The surface this nanobody covers on FecE, a putative ATP-binding protein of an iron(III) dicitrate ABC transporter from Bacillota, is made of helices and loops, with hydrophobic side chains set among charged and polar ones.

Target sequence: MFIEVKGLHASYGDTPILHDINVSLVEGRCTGIIGPNGSGKSTLLKCLYRVVRPTKGDIIIAGKNLTSMSYRDSAKKTSVLMQHHSDALEITALDVVLMARNPYKGVFEAECDEDYAIAKTAMEETGVASFQDFYFSELSGGEQQRVMLARAIAQQTPCLILDEPTNHLDITYQLQIMNLIVNRKLTIVAAIHDLNIASMYCDDIIAMKDGQIIEKGPTKTVLTPQLIETLYGVKASVVDHNGRSIIIYERG

Starting nanobody: DVQLVESGGGLVQAGGSLRLSCAASGFTISDNALYWGRQAPGKGREWVSGIGPDGDGAYYASSVKGRFTISRDNAKNTLYLQMNNLKPEDTALYYCATSIGPHILDPFSPQYWGQGTQVTVSS

Numbering runs sequentially along each chain and follows no antibody scheme. All structures and binding effects here are a prediction model's plausible guesses, and none has been measured. Each round makes substitutions in the incumbent, the best binder so far, and is judged against it.

Round 1 makes S109N in CDR3, where serine only grazes target D87. When it is modeled, the complex is stabilized, and the variant becomes the incumbent. Asparagine lightly meets the target's Q83, H84 and H85, while binder P107 gains contact with target L89. The longer amide may reach this polar loop more easily.

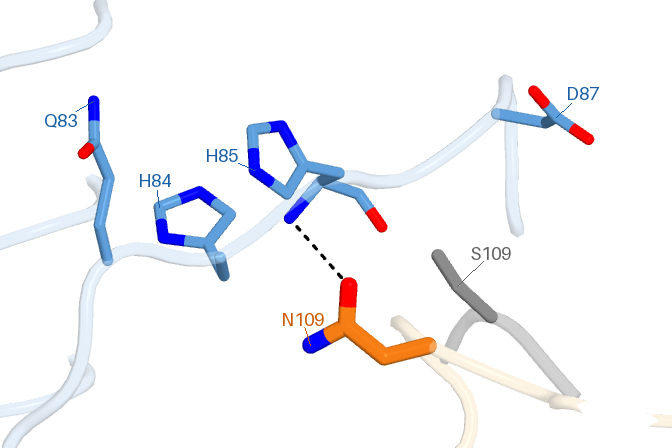
S109N beside target Q83, H84, H85 and D87, with the old side chain gray, the new one orange and target residues blue. These views use one predicted model apiece and draw its polar contacts as dashes; the discussion ignores those that don't recur across predictions.

Round 2 changes two CDR3 prolines, with P107I and P110I. The first rests on target L89 and M99, and the second has no steady partner. The predicted outcome for binding is an improvement, and both are kept. I107 lies against target I91 and M99, while I110 and framework R45 and W113 gain contact with target L89. Branched hydrocarbon probably suits this greasy patch, though neither substitution can be credited alone.

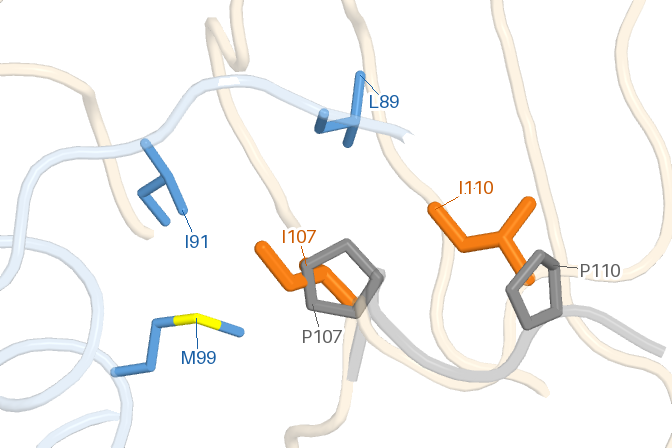
P107I and P110I with target L89, I91 and M99.

Round 3 tries P102V, at a CDR3 proline lying against target V51 and Y71. The computed effect on binding is neutral, so the incumbent stays. Valine only brushes target V51, and the contacts do not explain why that loss costs so little.

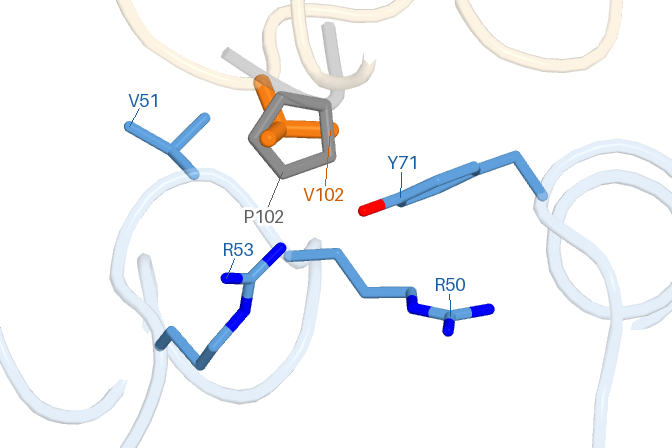
P102V with target R50, V51, R53 and Y71.

Round 4 gives the same neighbor of target V51 and Y71 a polar replacement, P102N. In a word, the prediction is neutral, and proline remains. Asparagine also just skims target V51, suggesting that the ring's contacts are dispensable.

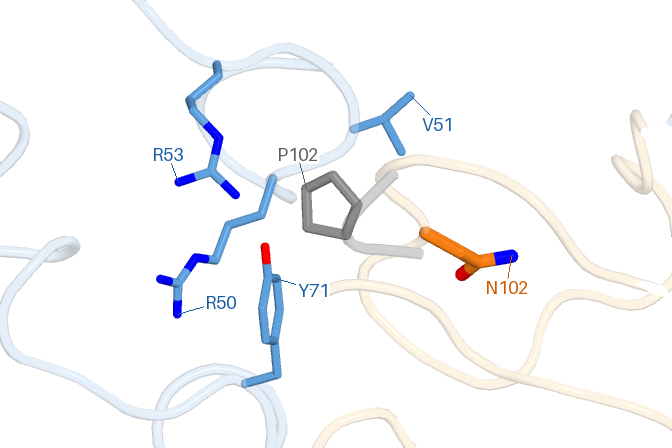
P102N with target R50, V51, R53 and Y71.

Round 5 makes P53A in CDR2, where proline sits against target Y71. The modeled complex is stabilized, and alanine is carried forward. It keeps that contact, while binder D31 gains a hydrogen bond to the same tyrosine, and binder I100 and I104 meet target V51 and M99, respectively. A few contacts elsewhere lapse, but removing the rigid ring may let the loops settle more comfortably.

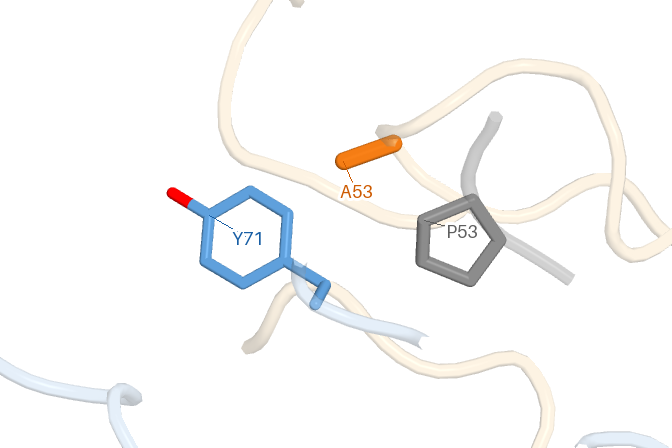
P53A with target Y71.

Round 6 brings I104Y to CDR3, where isoleucine touches target M99 and N102. The expected outcome for binding is a decline, and the incumbent stands. Tyrosine trades those partners for faint contact with target Y49, V80 and M82, and binder D31 loses its salt bridge to target R53 and its hydrogen bond to Y71. The aromatic ring probably fits poorly where isoleucine sits.

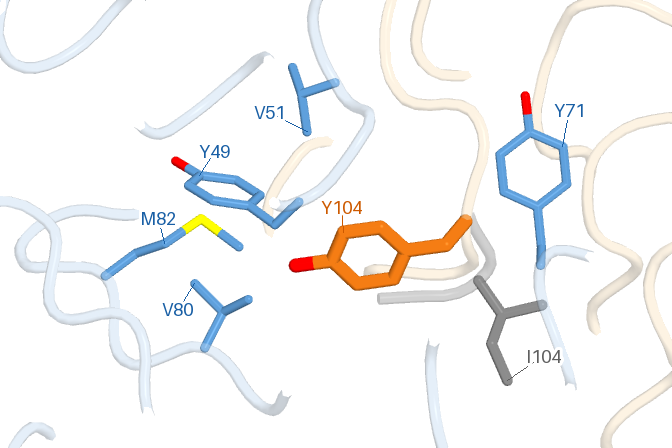
I104Y with target Y49, V51, Y71, V80 and M82, the old binder laid onto the new pose.

Round 7 tests L105D in CDR3. Leucine lies against target M99 and R151, and its backbone hydrogen-bonds to that arginine. The predicted effect on binding is strongly negative, so leucine stays. Aspartate keeps the backbone bond and even forms a salt bridge with R151, but loses M99. A likely reading is that the ion pair cannot repay the cost of stripping water from a charge beside a hydrophobic surface.

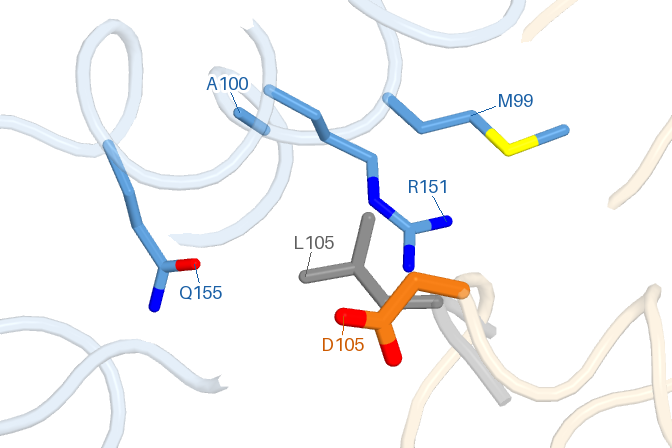
L105D with target M99, A100, R151 and Q155.

Round 8 pairs I107V with F108W in CDR3. Binder I107 touches target M99, while binder F108 nestles among target V96, F136 and M148 and shares a backbone hydrogen bond with H85. The prediction, in a word, is worse, and neither is kept. Valine makes only glancing contacts, and tryptophan adds target H84 and I91 but loses the backbone bond. Either the smaller aliphatic group or the bulkier ring could be responsible.

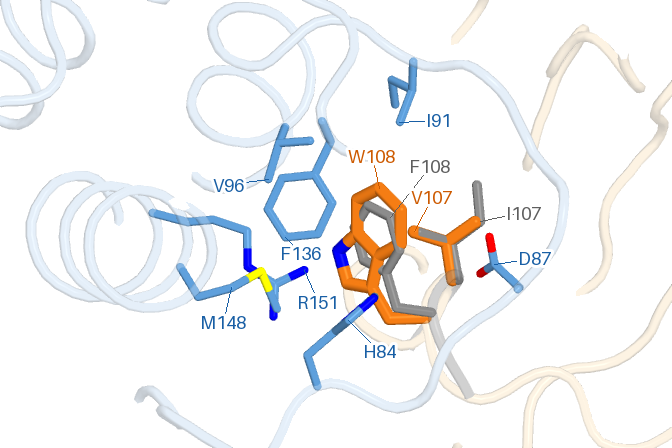
I107V and F108W with target H84, D87, I91, V96, F136, M148 and R151.

Round 9 combines G57S in CDR2 with L105G. The glycine at 57 scarcely reaches target N102, and the leucine leans on target M99 and R151. When the pair is modeled, the complex is essentially unaffected, and the incumbent holds. Serine hydrogen-bonds to N102, while G105 retains only the backbone bond to R151. The gain may offset the loss, or the leucine side chain may contribute less than its contacts suggest.

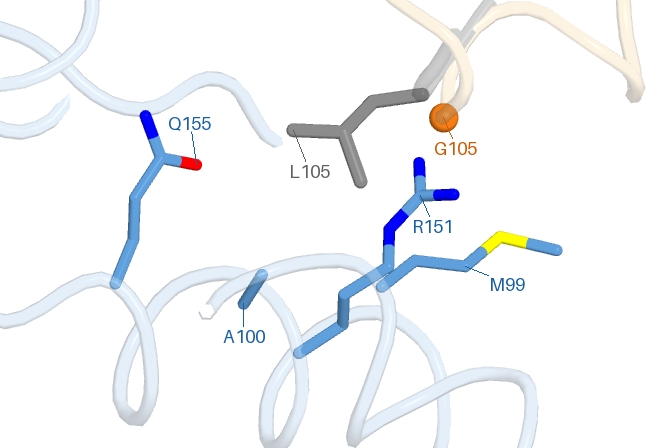
L105G with target M99, A100, R151 and Q155.

Round 10 changes a CDR2 glycine with no lasting target contact, through G52N. The computed outcome for binding is an improvement, giving a new incumbent. Asparagine settles against target Y71, and binder D56 gains contact with target S70 and R72, including a hydrogen bond to the serine. Filling the space beside the tyrosine plausibly outweighs losing its hydrogen bond from binder D31.

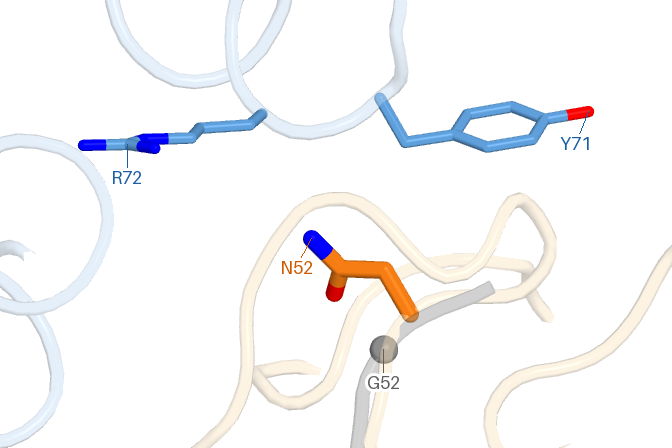
G52N with target Y71 and R72.

Round 11 applies P102D and I104H, where proline touches target R50, V51 and Y71, and isoleucine touches target N102. The modeled effect on binding is strongly negative, and both are dropped. The new side chains make only faint contacts, the pose shifts, and binder N52 and A53 come away from target Y71. Another aromatic ring at 104 may be the trouble, but the new charge at 102 could matter too.

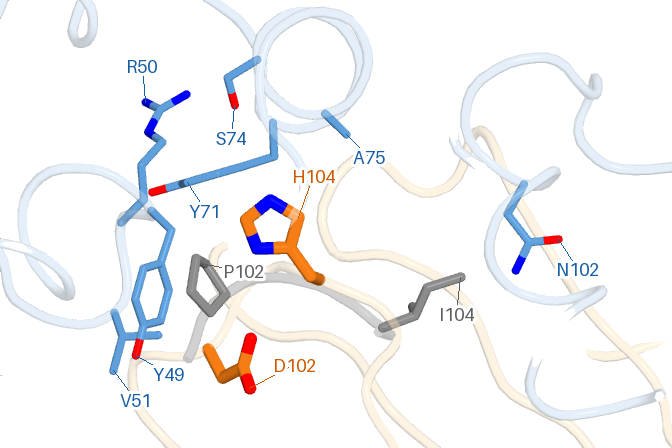
P102D and I104H with target R50, V51, Y71, A75 and N102.

Round 12 tries I104L at the same contact with target N102. Neutral is the word for this prediction, so isoleucine remains. Leucine preserves the contact, while binder H103 exchanges target A75 for R50 and S74. Position 104 seems to accept either aliphatic shape more readily than a ring.

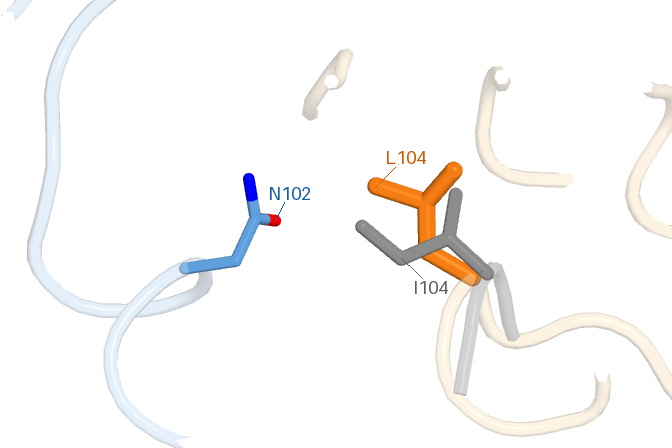
I104L with target N102.

Round 13 makes L105I, at the leucine beside target M99 and R151. In the model the complex is destabilized, and the incumbent is retained. Isoleucine keeps both partners and the backbone bond, yet binder N52 leaves target Y71, and binder G44 and D56 lose hydrogen bonds to target E90 and S70. Branching next to the backbone, which leucine and glycine lack, may alter how the binder sits.

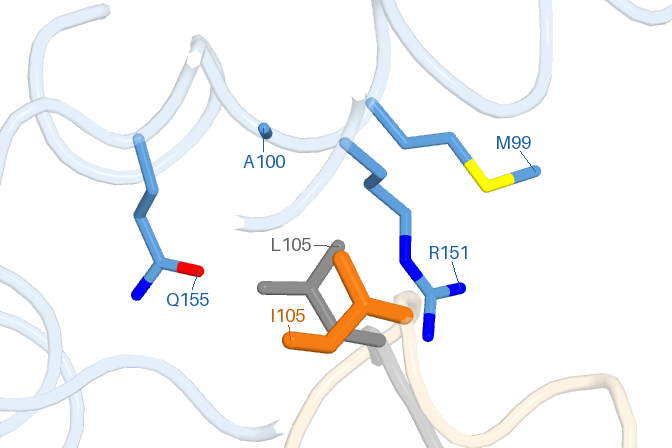
L105I with target M99, A100, R151 and Q155.

Round 14 introduces A58I in CDR2, where alanine's backbone hydrogen-bonds to target N102. The predicted outcome for binding is no real change, and alanine stays. Isoleucine keeps the bond and reaches target V107, but binder K65 loses its salt bridge to target E111, perhaps canceling the gain.

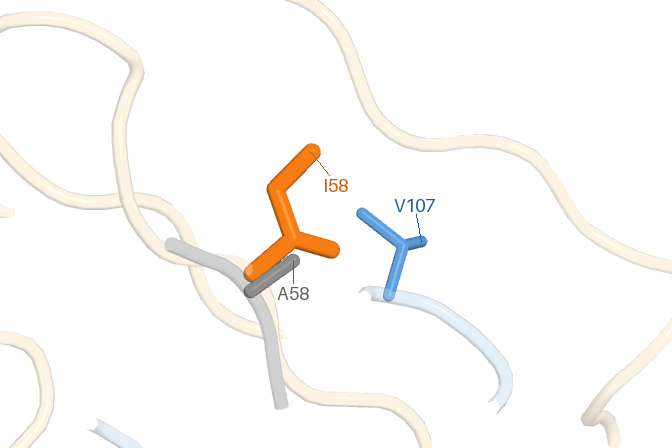
A58I with target V107.

Round 15 tests H103Y, at a CDR3 histidine resting on target Y71 and A75. The expected effect on binding is negative, so histidine is kept. Tyrosine holds both contacts and adds a hydrogen bond to target S74. However, binder D54 loses its bond to the backbone of target Y71, and binder D56 its salt bridge to target R72. The larger ring may unsettle CDR2's hold on this helix.

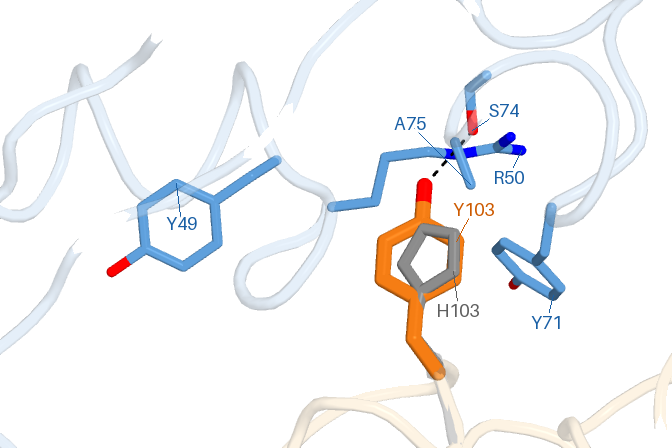
H103Y with target Y49, R50, Y71, S74 and A75.

Round 16 makes A58N, again at the alanine whose backbone bonds to target N102. Summed up in a word, the prediction is neutral, and the incumbent is unchanged. The bond persists, as it does with isoleucine, so the side chain probably matters little here.

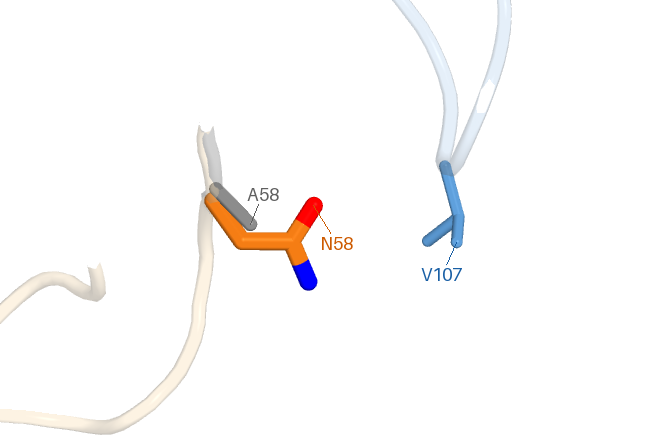
A58N with target V107.

The best design overall comes from round 10 and carries G52N, P53A, P107I, S109N and P110I. It is predicted to bind far better than the start, with a confidently modeled interface.

Final sequence: DVQLVESGGGLVQAGGSLRLSCAASGFTISDNALYWGRQAPGKGREWVSGINADGDGAYYASSVKGRFTISRDNAKNTLYLQMNNLKPEDTALYYCATSIGPHILDIFNIQYWGQGTQVTVSS

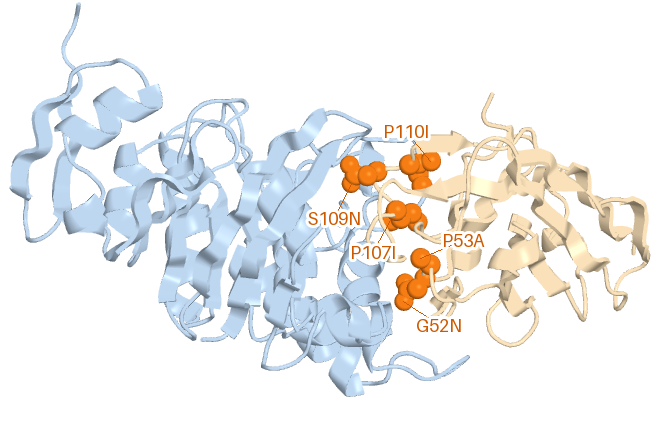
The whole final complex, with the target pale blue, the binder pale orange and side chains that differ from the start as orange spheres.

The predictions favor a binder that covers two areas of FecE. On the hydrophobic patch of target L89, V96, M99, F136 and M148, they favor leucine at binder position 105, phenylalanine at 108, and isoleucines at 107 and 110, which were introduced only as a pair. Hydrogen bonds border this patch, from binder N109 to the backbone of target Q83 and from the binder's backbone to target H85, E90 and R151. Around target Y71, they favor asparagine at 52, alanine at 53 and histidine at 103, flanked by salt bridges from binder D31 and D56 to target R53 and R72.

Binder position 58 tolerates isoleucine or asparagine, 102 tolerates valine or asparagine, and 104 is best kept aliphatic. The models disfavor aspartate or isoleucine at 105, tyrosine at 103 or 104, and the pairs I107V with F108W and P102D with I104H. An added contact is no guarantee of better predicted binding, especially when established ones are lost elsewhere.